# Side-chain swaps in a nanobody against an anti-sigma factor antagonist

Our target is the anti-sigma factor antagonist from Desulfobacterales.

Here is its sequence: MELSKKDVDGTVVVSVRGKLDTVAASEFEKYIVEQVDKSENSLIVNMSELIYIASAGLRAVLAATKKLREKQKDILLVGLQKTVKDVFKIAGFLSFCKVFDTEESALEQI

And here is our starting binder, a nanobody: QVQLVESGGGVVQPGRSLRLSCAASGSVSIIDIMGWYRQAPGKQRELVASIFLELDLTNYADSVKGRFTISRDNSKNTMYLQMNSLKPEDTAVYYCYALSLSGIAISAENVPLYWGQGTQVTVSS

The two are predicted to dock like this:
Amino acid sequence: MELSKKDVDGTVVVSVRGKLDTVAASEFEKYIVEQVDKSENSLIVNMSELIYIASAGLRAVLAATKKLREKQKDILLVGLQKTVKDVFKIAGFLSFCKVFDTEESALEQI
Amino acid sequence: QVQLVESGGGVVQPGRSLRLSCAASGSVSIIDIMGWYRQAPGKQRELVASIFLELDLTNYADSVKGRFTISRDNSKNTMYLQMNSLKPEDTAVYYCYALSLSGIAISAENVPLYWGQGTQVTVSS
């Protein structure tokens, strides 16, 4: 799993690549929660190069969502691959997170 | 193995309230998310409300925000949907669902979702 971040006009965009497995999930959670704690804005997470996510990774996304909602902000997920997106739809995860095809479209909603 | 049993449906007049219950039994400790879907005649099933139990993180469809409240009683393994200010458009079969996130690789073919059999809600004068 590879993590990186950038700032776009005061909004942090985190990119996650590869496999977000059970071992990687705690590192991912710490990384995104740190960005949530430092920022006044919503968080964008680009998942376009994420090929696998374990249940612990999904829990990390929901934990970040809760922290963001305490500030009246949201987590915005970008580029979910079809298999991941289909599971999110069936499980009702799309009601917890906003989902976009591109970073540009997510930034327009901030 | 999780079993879900809904109750509390019925026929009510517009503006009235109902409370739906969903009792969970079996391997209830594995449940991470619970919620409600509904299906009106000729429409696809739609999400109404959900809760991530570990964090009490809730979400609602826009059409029910401010009118419906999801809650739970952990001592009874029961989730509730309080439905206030009911409208004819709320008429549907309401399904409880549960999702386990424990130890899985997520795929569309093997999502550990559990469904109740549904309870009818009819809002009509």

Every structure and every effect on binding that follows is computed, not measured.

## Round 1: L57I and S107V

We begin with two swaps in the binder, L57I and S107V. L57, in CDR2, lies against target T65, K66, R69 and F96, while S107, in CDR3, only grazes target V87.

The variant is predicted to bind less tightly than the start, which remains our working design. I57 reaches target L62 but gives up T65 and R69, and V107 makes no lasting contact. Isoleucine's earlier branching may fit less well, though either swap could be responsible.

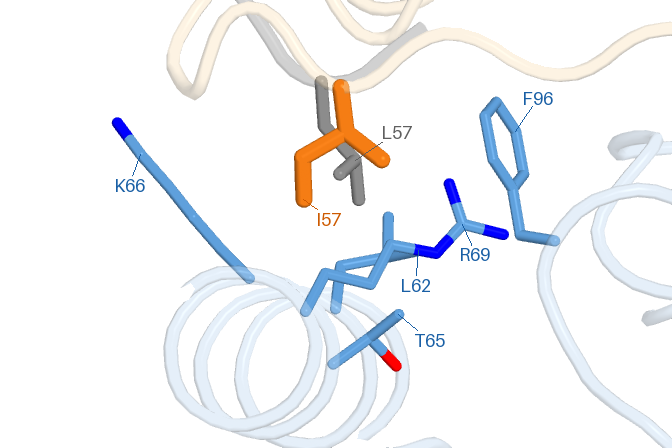
L57I beside target L62, T65, K66, R69 and F96, with the old side chain gray, the new one orange and the target's residues blue. Throughout, dashed lines are the polar contacts of just the one model drawn; a bond that most other predictions lack is treated as absent in the text.

## Round 2: L57R and L113I

Now L57R replaces that same leucine, and L113I changes a CDR3 residue resting on target I90.

The result is a large loss of predicted affinity. The binder cannot be placed reliably, so we have no new contacts to read. One possibility is repulsion between arginine and the target's positive K66 and R69.

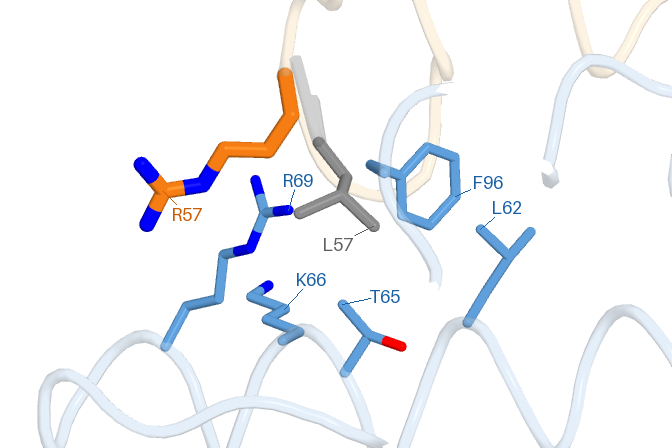
L57R with target L62, T65, K66, R69 and F96.

## Round 3: L101K and S102R

Next come L101K and S102R, in CDR3. L101 meets target R59 and F93 and hydrogen-bonds through its backbone to target S55, which binder S102 just brushes.

We expect weaker binding than the working design's. No dependable structure emerges, but two new positive charges near target R59 are plausibly unwelcome.

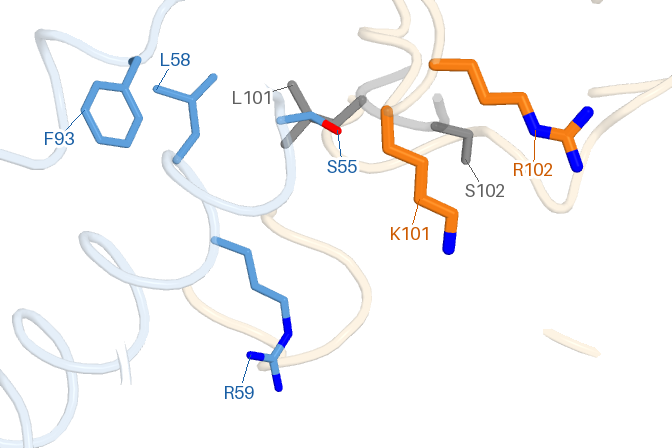
L101K and S102R near target S55, L58, R59 and F93.

## Round 4: I51F and F52L

Back in CDR2, we pair I51F with F52L. I51 hardly reaches target F96, whereas F52 presses against target L62 and F96.

The modelled interaction is disfavoured, and the binder's position is uncertain. We might suspect the missing ring at 52 or the added bulk at 51; this round cannot separate them.

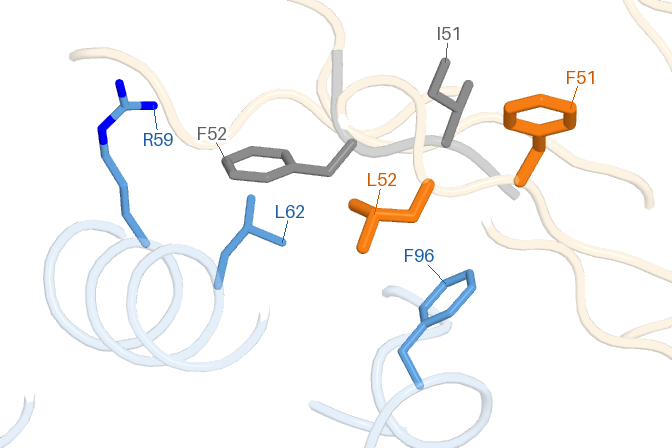
I51F and F52L with target R59, L62 and F96.

## Round 5: L55I and L101F

Now consider L55I and L101F. L55, in CDR2, touches target A63 and K66, with a backbone hydrogen bond to K66. L101 has its contacts with target S55, R59 and F93.

This variant is predicted to bind about as well as the working design, and is not kept. I55 trades target A63 for L62. F101 loses the backbone bond but spreads over target S55, L58, R59 and F93. Binder S102 gains a hydrogen bond and binder N59 loses one, so the changes may simply cancel.

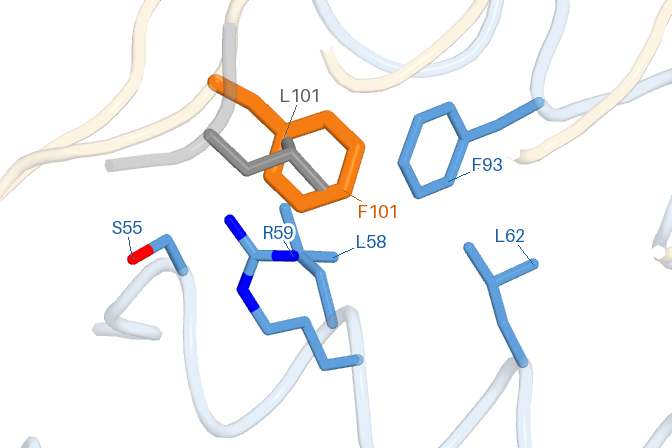
L101F among target S55, L58, R59, L62 and F93.

## Round 6: F52L

Here is F52L by itself, replacing the ring that meets target L62 and F96.

We get a loss of predicted affinity, without a trustworthy structure. So this swap is costly even without I51F. Leucine is still hydrophobic, which suggests that the ring's size or flat face matters.

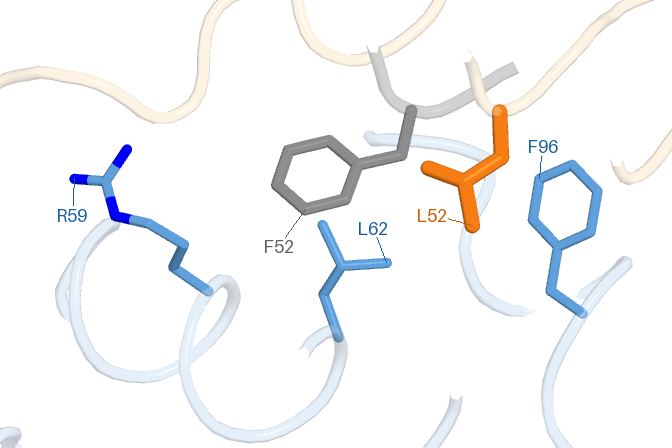
F52L beside target R59, L62 and F96.

## Round 7: L101I and A105L

L101I revisits the leucine by target S55, R59 and F93, and A105L enlarges a CDR3 residue lying on target Y52.

Expect binding on par with the working design, which stays unchanged. I101 keeps the backbone bond and lies against target S55 and L58, while L105 leaves target Y52 and merely skims A54. In this setting, position 101 seems to accept several hydrophobic shapes.

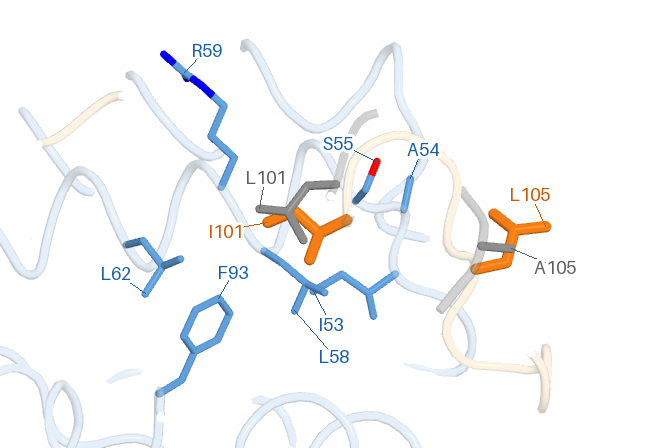
L101I and A105L with target residues including A54, S55, L58 and F93.

## Round 8: I33F and A108P

I33F takes us to CDR1, where I33 touches target F93. It comes with A108P in CDR3, where the alanine scarcely meets target D86 and V87.

The modelled interaction is favoured, and both swaps enter the working design. F33 lies against target L62 and F96, while P108 grazes target V87 and I90. The larger ring may fill a hydrophobic space, and proline may stiffen the loop, but we cannot divide the credit.

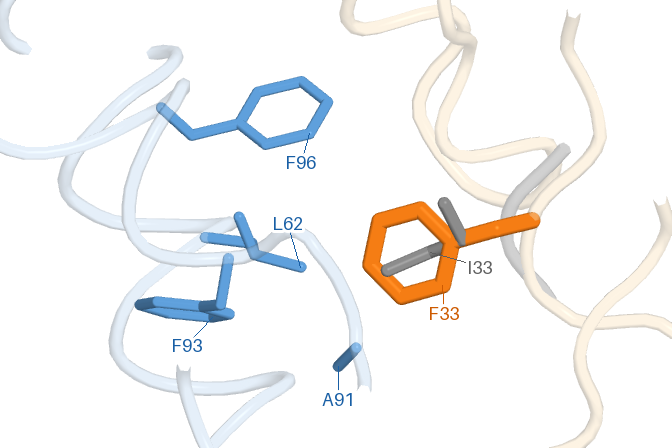
I33F among target L62, A91, F93 and F96.

## Round 9: F33M and V111F

F33M now replaces that ring on target L62 and F96. V111F changes a CDR3 valine currently touching target I90.

The variant is expected to bind less tightly than the working design. M33 keeps target F96 but loses L62, and F111 moves to target V87. A flexible methionine may fill the space less well, although the bulk at 111 could also contribute.

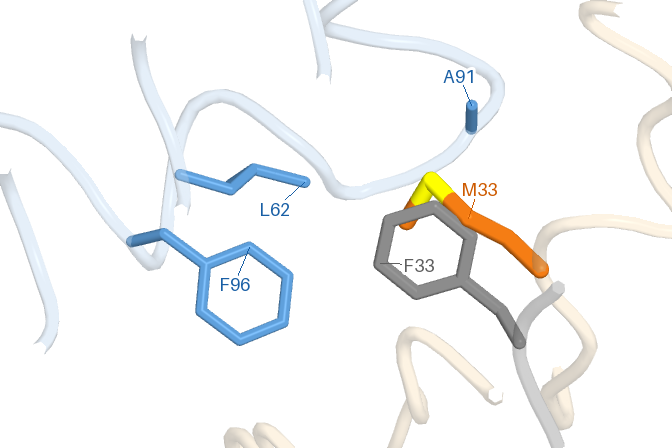
F33M beside target L62, A91 and F96.

## Round 10: A105E

What about A105E, which puts a negative charge where alanine meets target Y52?

Predicted affinity is about level, so alanine stays. E105 still rests on Y52, and its charge probably remains in water, neither helping nor hurting much.

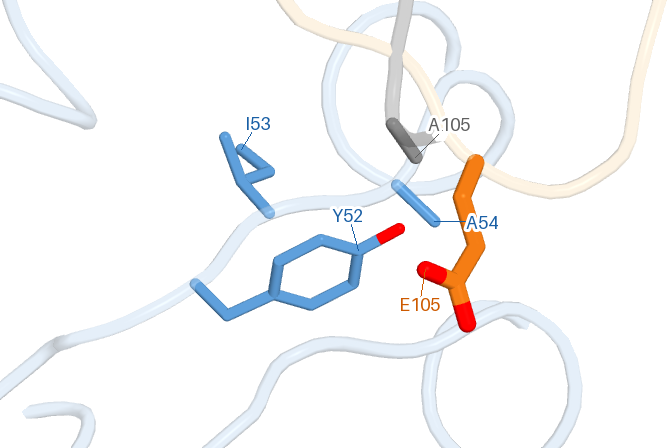
A105E with target Y52, I53 and A54.

## Round 11: S102G and I104G

S102G and I104G strip two side chains from CDR3. S102 has no persistent partner, and I104 only brushes target S55.

Here we expect stronger binding, and both glycines join the working design. The backbone of G102 hydrogen-bonds to target S55 and R59, and that of G104 pairs with the backbone of S55. Glycine allows conformations that other residues resist, so the pair probably lets the loop settle closer.

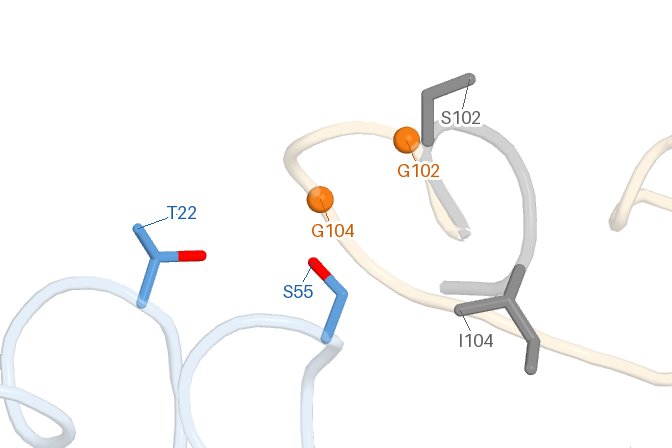
S102G and I104G near target T22 and S55, with the old binder laid onto the new pose.

## Round 12: L99F

L99F introduces a ring in CDR3, where leucine contacts target A91.

The modelled interaction is essentially unaffected, and we keep leucine. F99 touches target I90 as well as A91, so notice that extra contact need not improve a design.

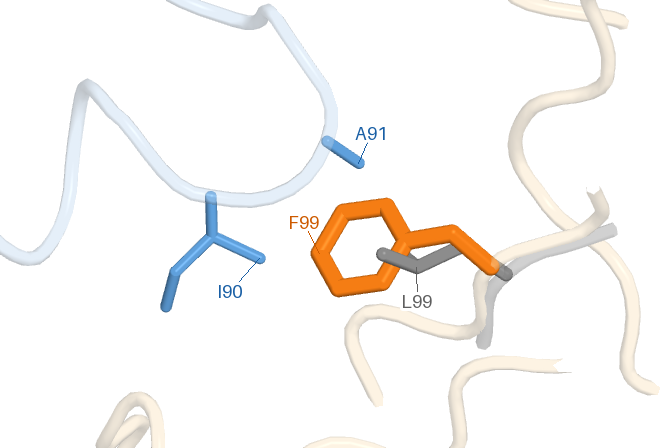
L99F beside target I90 and A91.

## Round 13: P112K

P112K replaces a CDR3 proline that has no regular contact with the target.

This variant is predicted to bind far more tightly, and becomes the working design. Yet K112 has no regular contact either. Elsewhere, binder F33 trades target F96 for V87, binder L47 reaches target A91, and binder S50 hydrogen-bonds to A91's backbone. Binder L57 lets go of target T65 and F96.

Local contacts do not explain this gain. Perhaps removing proline frees the loop and lets the whole binder reseat.

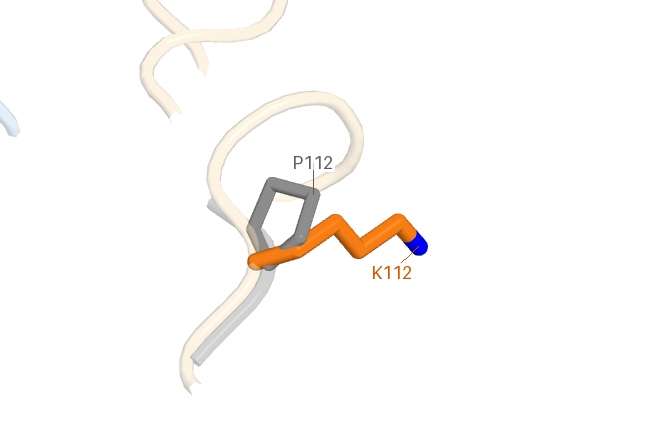
P112K, with the old binder laid onto the new pose and no target residue close enough to draw.

## Round 14: Y97L and I106V

Next are Y97L and I106V, in CDR3. Y97 leans on target I90. I106 now nestles among target A54, S55, L58, T83 and V84, with backbone hydrogen bonds to target I53 and Q81.

Predicted affinity falls. L97 hardly reaches I90, and V106 keeps the I53 bond but loses Q81 and T83, despite picking up target V87. Both smaller side chains may fall short of filling their sites.

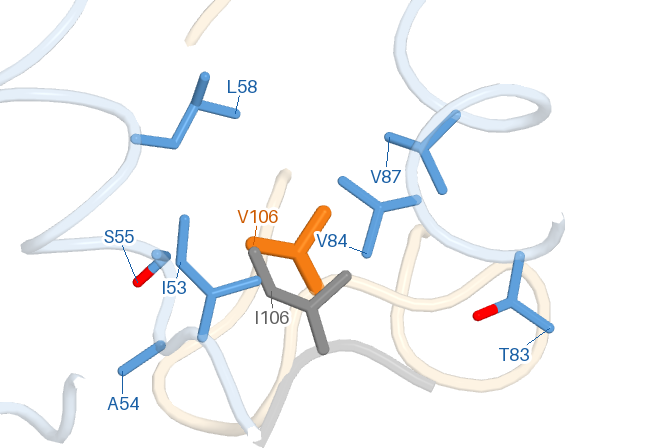
I106V among target I53, A54, S55, L58, T83, V84 and V87.

## Round 15: F33Y and L101I

F33Y adds a hydroxyl to a ring now surrounded by target L62, V87, A91 and F93. Alongside it, L101I alters a leucine touching target S55, L58 and V87.

We expect much weaker binding than the working design's. Y33 lies on target F93 and F96, I101 touches only F93, and binder L47 and S50 lose target A91. Burying a hydroxyl may be costly. L101I seemed tolerated earlier, but its surroundings have changed, so we cannot clear it.

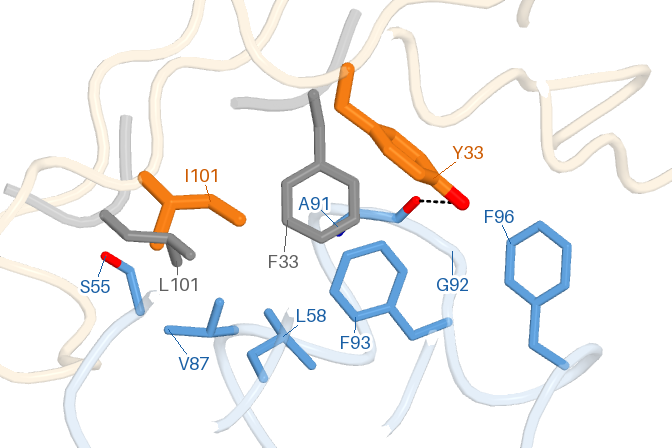
F33Y and L101I with target residues including L58, V87, A91, F93 and F96.

## Round 16: F33S

F33S, on its own, puts a small polar residue amid target L62, V87, A91 and F93.

The computed interaction is disfavoured. S33 makes only glancing contact with A91, and binder L47 and S50 no longer pack there. This isolated swap suggests that the phenyl ring both fills the site and helps seat its neighbours.

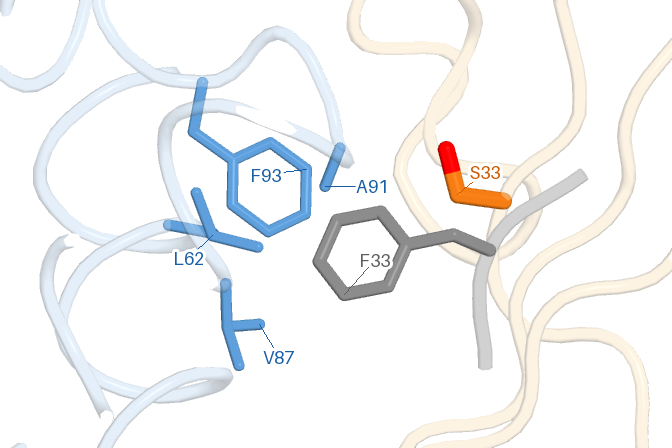
F33S with target L62, V87, A91 and F93.

## Round 17: I106L and S107T

I106L moves the branch of the side chain lodged among target A54, S55, L58, T83 and V84. S107T changes its neighbour, which skims target Q81 and T83.

The variant is predicted to bind less tightly than the working design. L106 retains the backbone bond to target I53 but loses A54, T83 and the Q81 bond, and T107 finds no steady partner. The site may prefer isoleucine's shape, though threonine could share the blame.

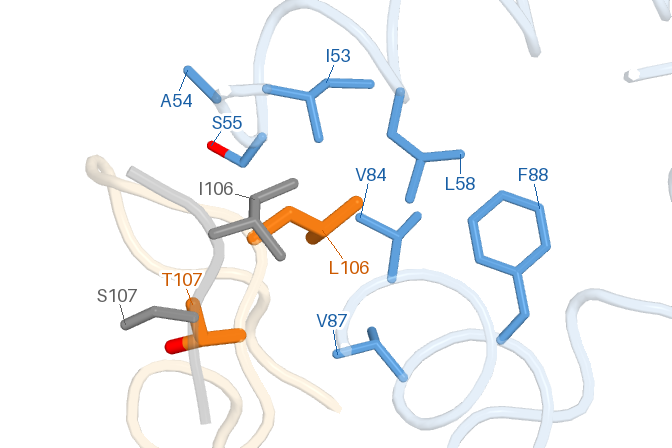
I106L and S107T near target I53, A54, S55, L58, V84, V87 and F88.

## Round 18: Y97H and G104Y

Y97H changes the ring on target I90, and G104Y adds a side chain where the binder's backbone pairs with that of target S55.

This gives a loss of predicted affinity. Y104 keeps that pairing and reaches target T22, but the binder shifts. H97 leaves I90, and the binder's framework Y37 loses its hydrogen bond to I90's backbone. Either the smaller ring or the added bulk could be unsettling the fit.

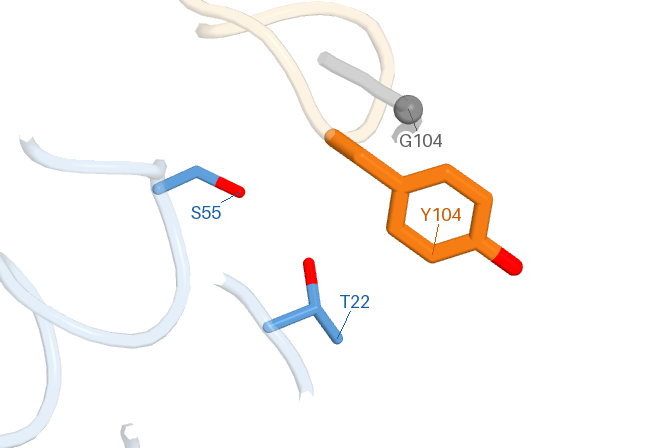
G104Y near target T22 and S55, with the old binder laid onto the new pose.

## Round 19: L99T and I106L

L99T shortens a side chain now resting on target V87 and I90. I106L again alters the residue tucked in by target L58, T83 and V84.

Expect weaker binding than the working design's. T99 touches target A91 instead, and L106 loses the backbone bonds to target I53 and Q81. The binder moves, drawing its F33 off target V87, A91 and F93. Poorer hydrophobic fit at either position may be the cause.

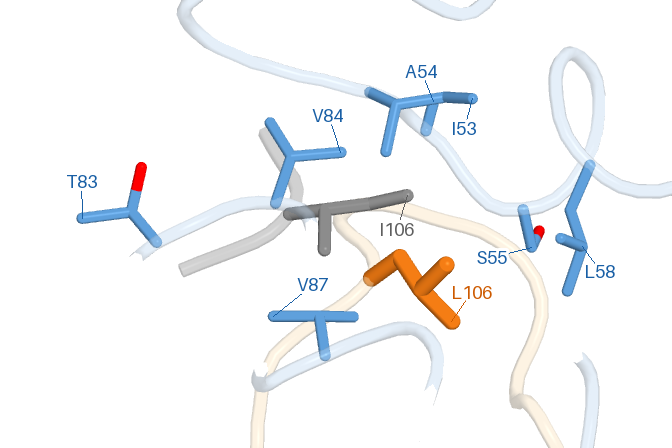
I106L among target I53, A54, S55, L58, T83, V84 and V87.

## The design with I33F, S102G, I104G, A108P and P112K

Our best design carries these five swaps and is predicted to bind far more tightly than the start.

Here is its sequence: QVQLVESGGGVVQPGRSLRLSCAASGSVSIIDFMGWYRQAPGKQRELVASIFLELDLTNYADSVKGRFTISRDNSKNTMYLQMNSLKPEDTAVYYCYALSLGGGAISPENVKLYWGQGTQVTVSS

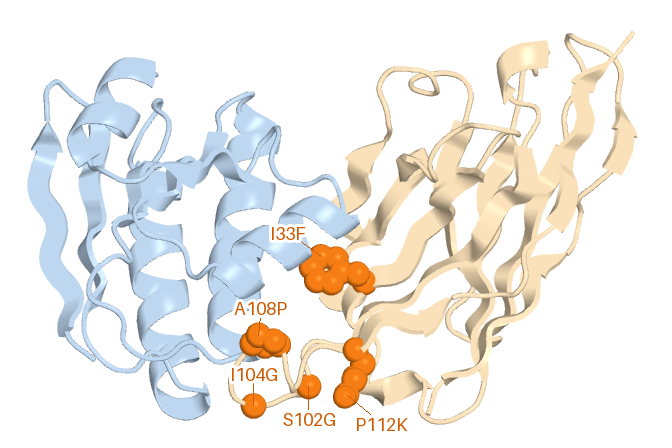
The whole final complex, with the target pale blue, the binder pale orange and side chains that differ from the start as orange spheres.

So what does this target want? The predictions favour well-fitted hydrophobic side chains over its L58, L62, V87, I90, A91 and F93. On the binder, that means phenylalanine at 33 and 52, each supported by a single swap. Paired swaps point, less firmly, to leucine at 57, tyrosine at 97 and isoleucine at 106. Leucine serves at 99 and 101, where phenylalanine brought no evident gain.

The predictions also favour a CDR3 whose backbone can pair with target I53 and S55. Here that loop has glycines at 102 and 104, proline at 108, and lysine rather than proline at 112, a position that matters without steadily touching the target. Around this core, the model retains binder E54's salt bridge to target R59, and hydrogen bonds from binder Y37 and S50 to the target's backbone. Binder position 105 appears tolerant.

Finally, the predictions argue against positive charges beside target R59, K66 and R69, against polar side chains at binder position 33, and against shrinking or reshaping the hydrophobic anchors at binder positions 52 and 106.